Editing a nanobody against a halobacterial output domain protein

The target was a halobacterial output domain-containing protein from Natronoarchaeum, and the sequence used may be a single domain of it. Its binding site comprised a helical stretch, a strand and the loop leading into that strand.

Target sequence: MSDGSDDRDTGRRFTFDPDEQPSTVVTEAVAEVRDLEQDELPPLYDAIDGDRLDDVVRSDDPLPAGEPVRVRFRYAGCEITVTSHGAITVSEVDSDDDR

Starting nanobody: QVQLVESGGGLVQAGGSLRLSCAVSGRNFRIYAMGWFRQAPGKEREFVAGINWDDGSTYVADSAKGRFTISRDNAKNSVYLQMDSLKPEDTALYYCAATVITLLGRNGAVVSRDYWGQGTQVTVSS

Here is the predicted structure of the unmutated complex.
């Protein structure tokens, strides 16, 4: 088990409801974490296709094929993790080589 | 879509041996890790053994140490569980599990998924 430093450094947690698009909540969450307006962020599509993200995470298939789903990517200076259980984690990444 | 196919279960006398096999089939995936879990009637599913795909390192649960050995065949995308010195307490439905990863988009986005087989029954008679 990792020590508690992982929790403090993993960033902020957000959630999306079943009727929300994960891609929309991601941009809102990143804007809040970065303390920016949404129009100050780069287009999400430069990092990930938002429709594809939404489709992958919101699978309607009740079969146990590949659950839980987790998508990890970088966007707007942050590391983002989105899960099919409705969790979004946003951690700011230093402006060094860790892009 | 990725599928896991288990085989090798059966009925065996206590002290005997079985070898379970599990193959991953599908397209456009990389295996991150594979392993075996088991569930006896009325009990929670428990970890038995796992193997990391990159370096081949293994982990075996205490209840199986010294008796079970996990191994892999990279070319066949397969994992094996050699079970020796079987006890009646090893009776369970054994599930193969895999964590696989795929790339999503052009900027290094990674999707990971856990897949489970349907299970293969191991029964150890006293």
């Amino acid at each position: 088990m990792s020590d508690g430093s992982d929790d403090r450094d993993t960033g902020r947690r957000f959630t999306f409801d079943p009727d929300e698009q994960p891609s929309t909540v991601v941009t809102e969450a990143v804007a809040e974490v970065r303390d920016l307006e949404q129009d100050e962020l780069p287009p999400l599509y430069d990092a990930i296709d938002g429709d594809r993200l939404d489709d992958v995470v919101r699978s309607d298939d009740p079969l146990p094929a590949g659950e839980p789903v987790r998508v990890r990517f970088r966007y707007a200076g942050c590391e983002i993790t989105v899960t099919s259980h409705g969790a979004i984690t946003v951690s700011e990444v230093d402006s060094d080589d860790d892009r | 879509q990725v599928q896991l196919v288990e085989s090798g279960g059966g009925l065996v006398q206590a002290g005997g041996s079985l070898r379970l096999s599990c193959a991953v089939s599908g397209r456009n995936f990389r295996i991150y890790a594979m392993g075996w879990f088991r569930q006896a009637p009325g009990k929670e599913r428990e970890f038995v053994a796992g193997i990391n795909w990159d370096d081949g390192s293994t982990y075996v649960a205490d209840s199986a140490k010294g008796r079970f050995t996990i191994s892999r065949d990279n070319a066949k995308n397969s994992v094996y569980l050699q079970m020796d010195s079987l006890k009646p307490e090893d009776t369970a439905l054994y599930y193969c599990a895999a964590t696989v990863i795929t790339l999503l988009g052009r900027n290094g986005a990674v999707v990971s998924r856990d897949y489970w087989g349907q299970g293969t029954q191991v029964t150890v008679s006293s």

All structures and binding outcomes here were predictions, with no experimental measurements behind them. Residues are numbered sequentially along each chain, not by an antibody scheme.

The starting nanobody bound in the model through its third variable loop, CDR3. Its Val110, Ser112 and Asp114 made backbone-to-backbone hydrogen bonds with target Arg72, Arg70 and Glu67, respectively, while its Leu104 rested on target Ile48 and Arg52. Each variant was built from and compared with the best design so far, called the reference.

The first variant, L104F+V110T+S112L+D114W, was predicted to bind better than the start. Phe104 kept leucine's contacts and also reached target Leu53, Val56 and Val71, plausibly because a broad ring suited this largely nonpolar patch between helix and strand. Thr110 and Leu112 preserved the backbone bonds, and Leu112 added packing against target Arg70. Trp114 lay against target Leu63 and Gly66 and bonded to the backbone of Glu67. The pose shifted, moving binder Ala109 from target Ile48 to Phe73. No single edit could be credited, and all four entered the reference.

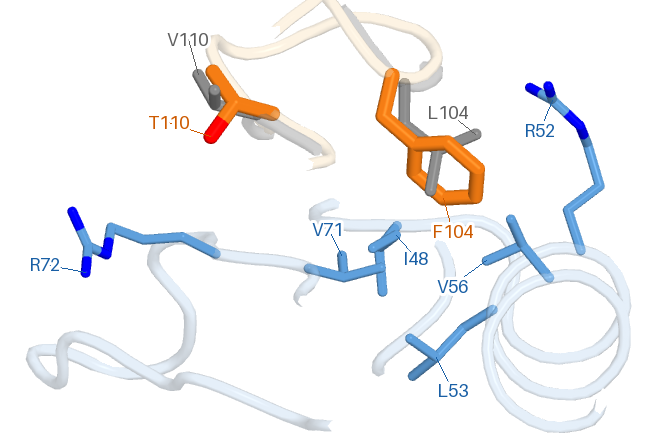
L104F+V110T beside target Ile48, Leu53, Val71 and Arg72, with old side chains gray, new ones orange and target residues blue. Only one of the repeated predictions is pictured each time, with dashes for its possible hydrogen bonds; the description keeps to bonds found in a majority of the models.

With F104I+N107Y+R113E, predicted binding was greatly reduced. The edits replaced the ring on the nonpolar patch, an asparagine bonded to the backbone of target Asp46, and an arginine resting on target Val69. The variant could not be placed reliably, so its new contacts were unknown.

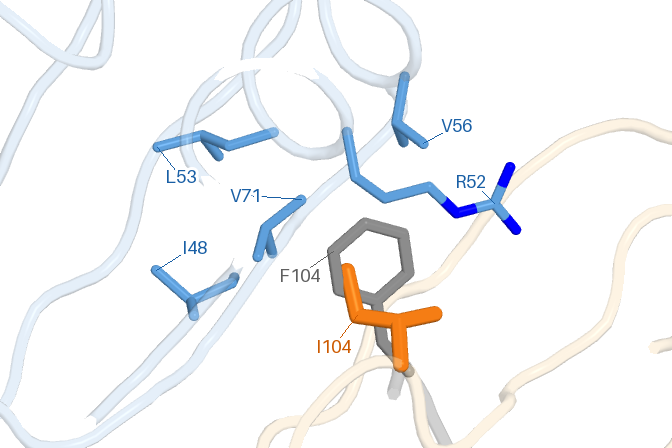
F104I among target Ile48, Arg52, Leu53, Val56 and Val71.

Y32T+V111A+L112V+R113E left predicted binding essentially unchanged. The smaller Ala111 still met target Val71, and Val112 kept both the backbone bond and the packing with target Arg70. Glu113 met target Val56 in place of Val69, and Thr32 in CDR1 gave up only a marginal contact. As the pose shifted, some contacts with target residues 63 to 66 formed and others broke, perhaps cancelling out. The reference was retained.

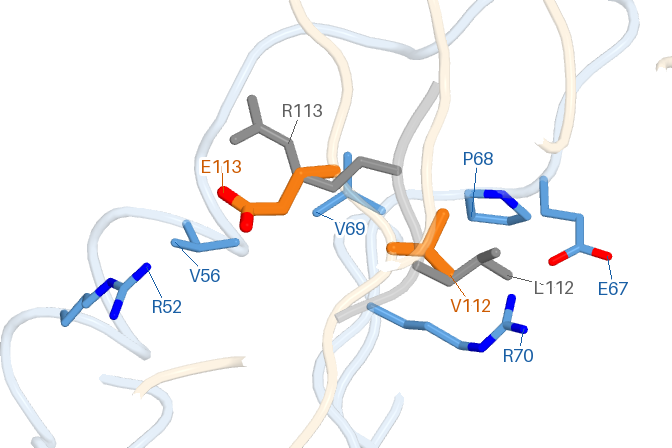
L112V+R113E near target Val56, Val69 and Arg70.

Y32W+F104S+R113Q gave a far poorer predicted binder, with no dependable pose. A small, polar serine would be ill suited to the nonpolar surface that Phe104 had covered, although the other two edits may have contributed.

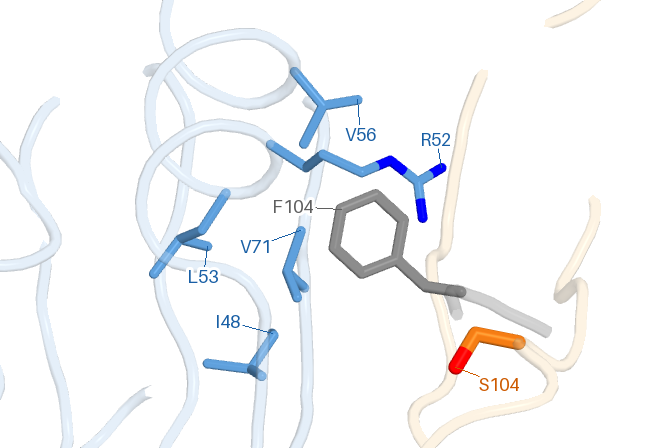
F104S, overlaid on the reference pose, with target Ile48, Leu53, Val56 and Val71.

F104I+R106S+T110Y+R113N was predicted to destabilize the complex severely. Binder Arg106 had only grazed target Ala47, and Thr110 had bonded to target Arg72 through backbone atoms that tyrosine also has. Loss of the Phe104 ring was therefore a reasonable suspect, but the modelled placement was too uncertain to check this.

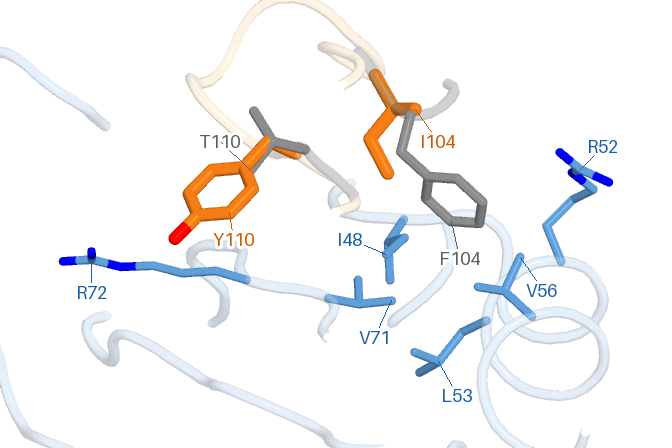
F104I+T110Y with target Ile48, Val56, Val71 and Arg72.

Next, T99I+F104L+N107Y+W114F was predicted to bind much worse. It restored the leucine that had covered less of the patch, replaced the asparagine bonded to target Asp46, and shrank the ring lying on target Leu63 and Gly66. No trustworthy pose emerged. Since the starting design had docked with Leu104, that reversal alone seemed an incomplete explanation.

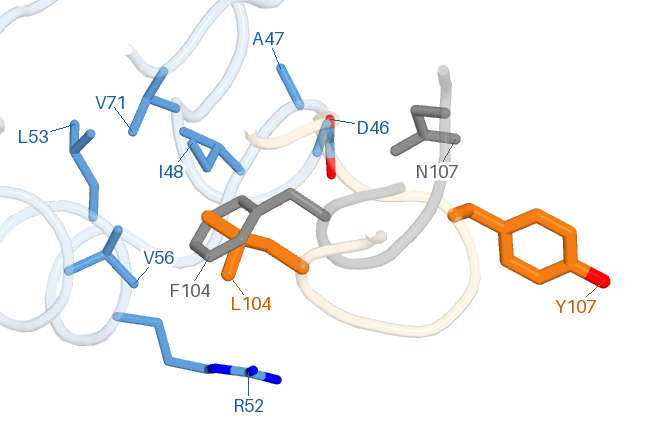
F104L+N107Y near target Asp46, Ala47, Ile48 and Val56.

The single edit L112E improved predicted binding. Glu112 kept leucine's backbone bond and packing with target Arg70, and added salt bridges to target Arg8 and Arg70. Glutamate probably suited this spot because its carbon stem could pack while its negative tip paired with the arginines. In the shifted pose, binder Trp114 left target Gly66 and lay on Met1 and Glu67, while binder Tyr32 engaged target Arg8. This variant became the reference.

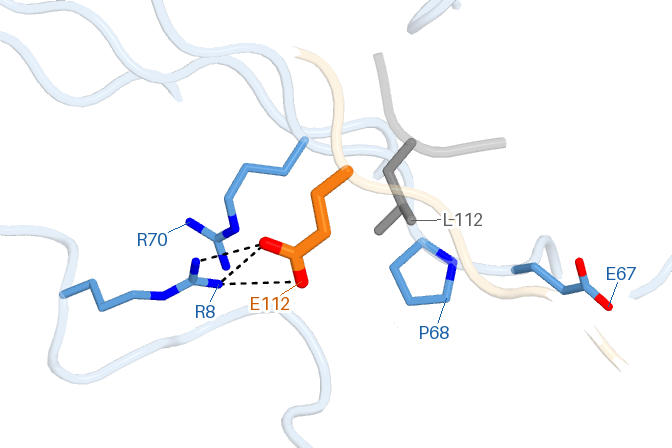
L112E with target Arg8, Glu67, Pro68 and Arg70.

Y32F+G35R+A98T+R106K sharply reduced predicted binding. Binder Tyr32 had packed against target Arg8 and hydrogen-bonded to it, whereas Phe32, lacking the hydroxyl, held no lasting contact. Lys106 lost the bond that arginine had made to the backbone of target Tyr45. Arg35 did gain a salt bridge with target Glu67, but that evidently did not offset the other changes.

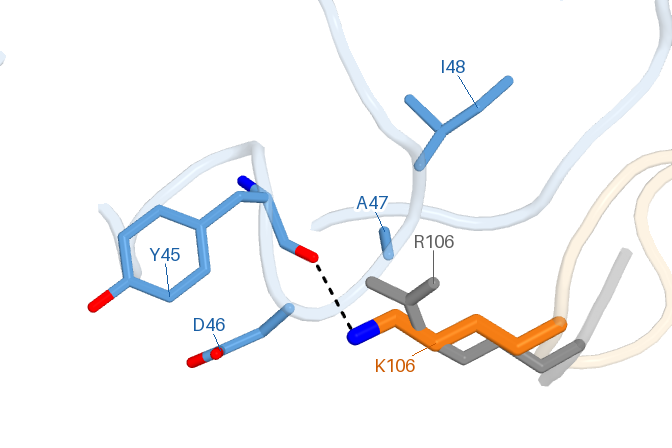
R106K beside target Tyr45, Asp46, Ala47 and Ile48.

A109Y alone produced a much poorer predicted binder. The methyl group of Ala109 had sat against target Phe73, and with tyrosine there the nanobody had no reliable placement. The likeliest reading was that this position had too little room for a large ring.

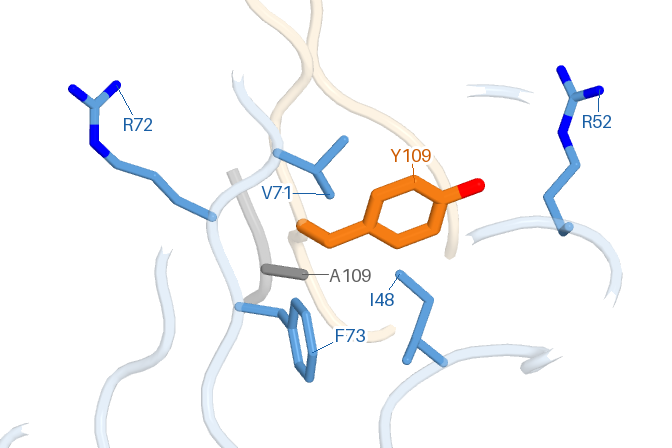
A109Y near target Ile48, Val71 and Phe73.

For N107Y+V111Q+E112F, the prediction was a strongly destabilized complex. Phenylalanine removed the charge that had paired with target Arg8 and Arg70, glutamine replaced a nonpolar partner of target Val71, and tyrosine replaced the asparagine bonded to the backbone of target Asp46 and Ala47. Any of these could have mattered, and the new pose was too uncertain to interpret.

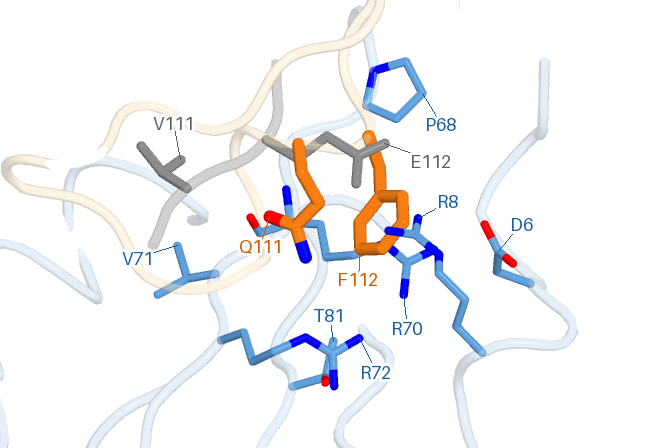
V111Q+E112F, overlaid on the reference pose, with target Arg8, Arg70 and Val71.

On its own, V111Q was predicted to bind worse. Valine had packed against target Val71, whereas glutamine only brushed Val56, Arg70 and Val71. Alanine had kept the packing in an earlier variant, so polarity or length was the probable difficulty. The loss was smaller than in the preceding variant, suggesting that N107Y, E112F or both had added a cost there.

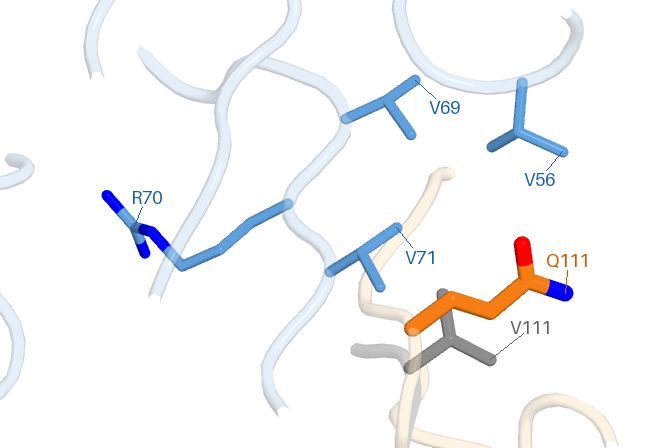
V111Q among target Val56, Val69, Arg70 and Val71.

F104A+N107Y+W114V reduced predicted binding by a wide margin. It removed two binder rings, one from the nonpolar patch and one from target Met1 and Glu67, and again replaced Asn107. Lost packing was a plausible cause, though there was no credible pose to inspect.

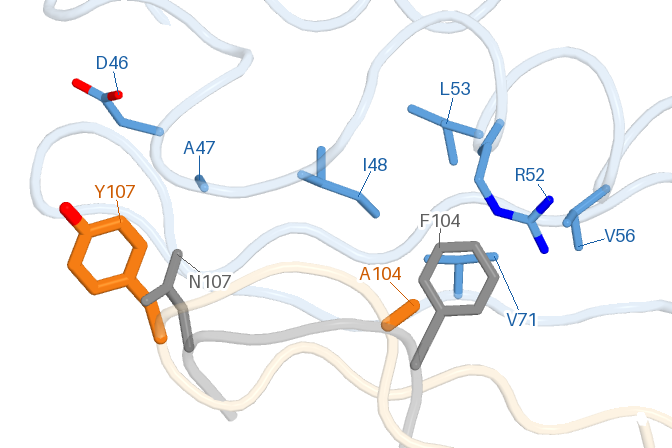
F104A+N107Y with target Asp46, Ile48, Leu53 and Val71.

Y32S+G35R+R106S+R113N was a far poorer predicted binder. The short serines lost the hydrogen bonds to target Arg8 and Tyr45, and Arg35 found no stable partner, although Asn113 still met target Val69. The pose also moved, separating binder Phe104 from target Val71 and breaking the salt bridge from binder Glu112 to target Arg70. The losses thus extended to unedited residues.

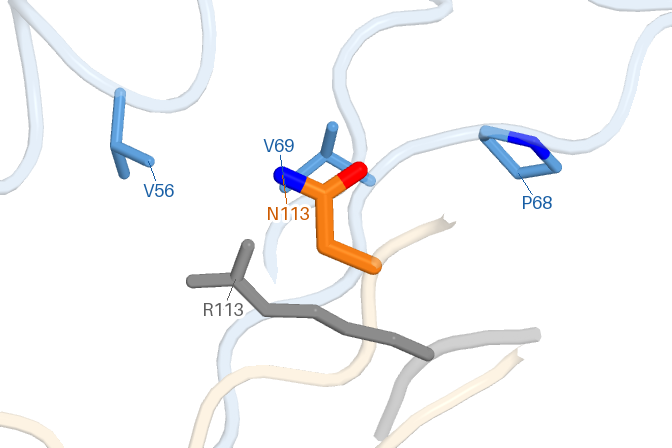
R113N beside target Val56, Pro68 and Val69.

With G35F+A97M+R106M+W114V, the nanobody was predicted to bind much worse. Met106 lost the bond to target Tyr45, and Val114 kept tryptophan's contact with target Glu67 but not with Met1. Phe35 and Met97 added bulk without gaining any steady contact, and may have crowded the nanobody itself.

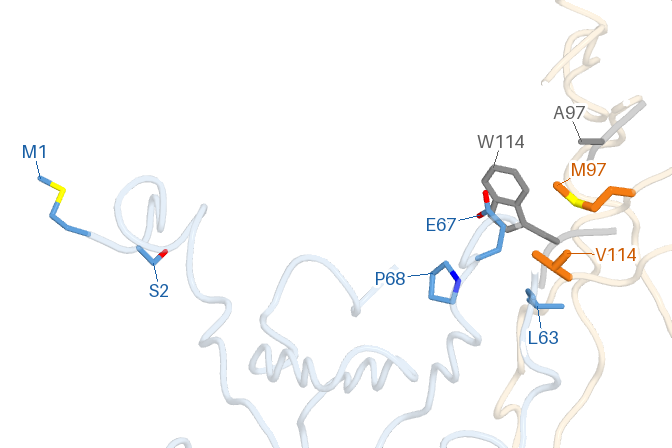
A97M+W114V near target Met1, Leu63, Glu67 and Pro68.

N52R+L103P+R106Y was predicted to stabilize the complex. In CDR2, where asparagine had only skimmed target Met1, the binder's new Arg52 formed a salt bridge with target Asp7. Tyr106 kept the bond to the backbone of target Tyr45, added one to that of Asp49, and packed against Ala47 and Ile48, as suits a residue that combines a ring with a polar group. Pro103, like the leucine before it, made no persistent contact. Binder Glu112 lost its salt bridge to target Arg70, and binder Arg113 loosened from target Val69. The three edits, whose contributions could not be separated, were carried into the reference.

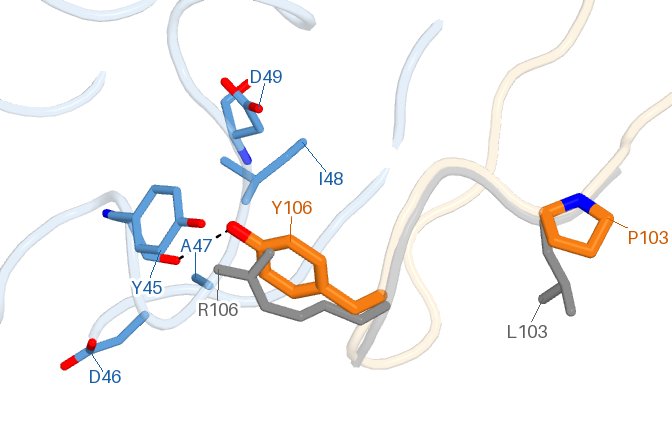
L103P+R106Y with target Tyr45, Ala47, Ile48 and Asp49.

A98F+F104I+T110A+R113Q greatly reduced predicted binding and left the pose unresolved. Binder Ala98 and Arg113 had made only faint contacts, and Thr110 had bonded through its backbone. Suspicion again fell on replacing Phe104, though the added bulk at 98 could also have mattered.

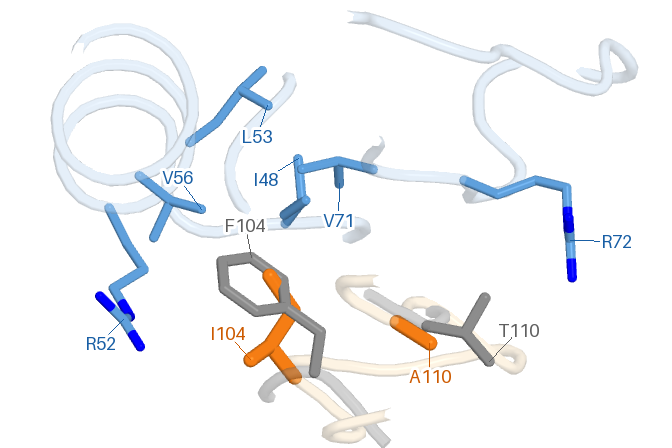
F104I+T110A near target Ile48, Leu53, Val71 and Arg72.

G35V+A97W+F104W+A109D was predicted to bind far worse. Tryptophan may have been too large for the patch that Phe104 covered, and aspartate put a charge where alanine had touched target Phe73. Binder positions 35 and 97 also grew. Without a reliable pose, these explanations remained conjecture.

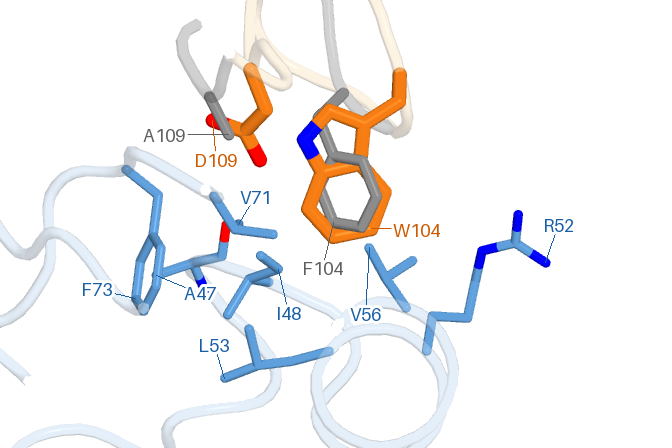
F104W+A109D among target Ile48, Leu53, Val71 and Phe73.

The best design overall carried N52R+L103P+L104F+R106Y+V110T+S112E+D114W. It was a far better predicted binder than the start, and its interface was modelled with confidence.

Final nanobody: QVQLVESGGGLVQAGGSLRLSCAVSGRNFRIYAMGWFRQAPGKEREFVAGIRWDDGSTYVADSAKGRFTISRDNAKNSVYLQMDSLKPEDTALYYCAATVITPFGYNGATVERWYWGQGTQVTVSS

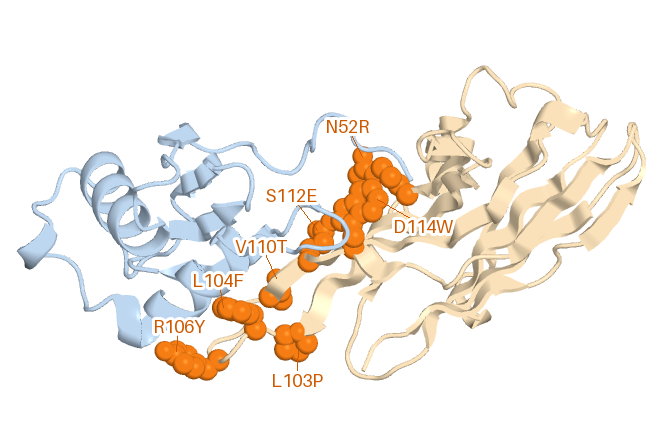
The final complex, with the target pale blue, the binder pale orange and side chains that differ from the start as orange spheres.

The predictions favored a CDR3 that paired its backbone at 110 and 112 with target Arg72 and Arg70 and laid Phe104 across the nonpolar patch between helix and strand. Every variant that replaced this phenylalanine fared much worse, though always with other edits present. Single edits gave the firmest evidence, favoring small alanine over tyrosine at 109, nonpolar valine over glutamine at 111, and acidic glutamate over leucine at 112, beside the target's arginines.

Around this core, on the weaker evidence of combined edits, the predictions favored binder Tyr106 and Asn107 for hydrogen bonds to the target backbone, Trp114 for broad packing, Tyr32 against target Arg8, and an arginine at 52 facing target Asp7. They argued against bulk at 109, a long polar side chain at 111 and, more tentatively, losing the rings at 104 and 114 or enlarging binder positions 35, 97 and 98.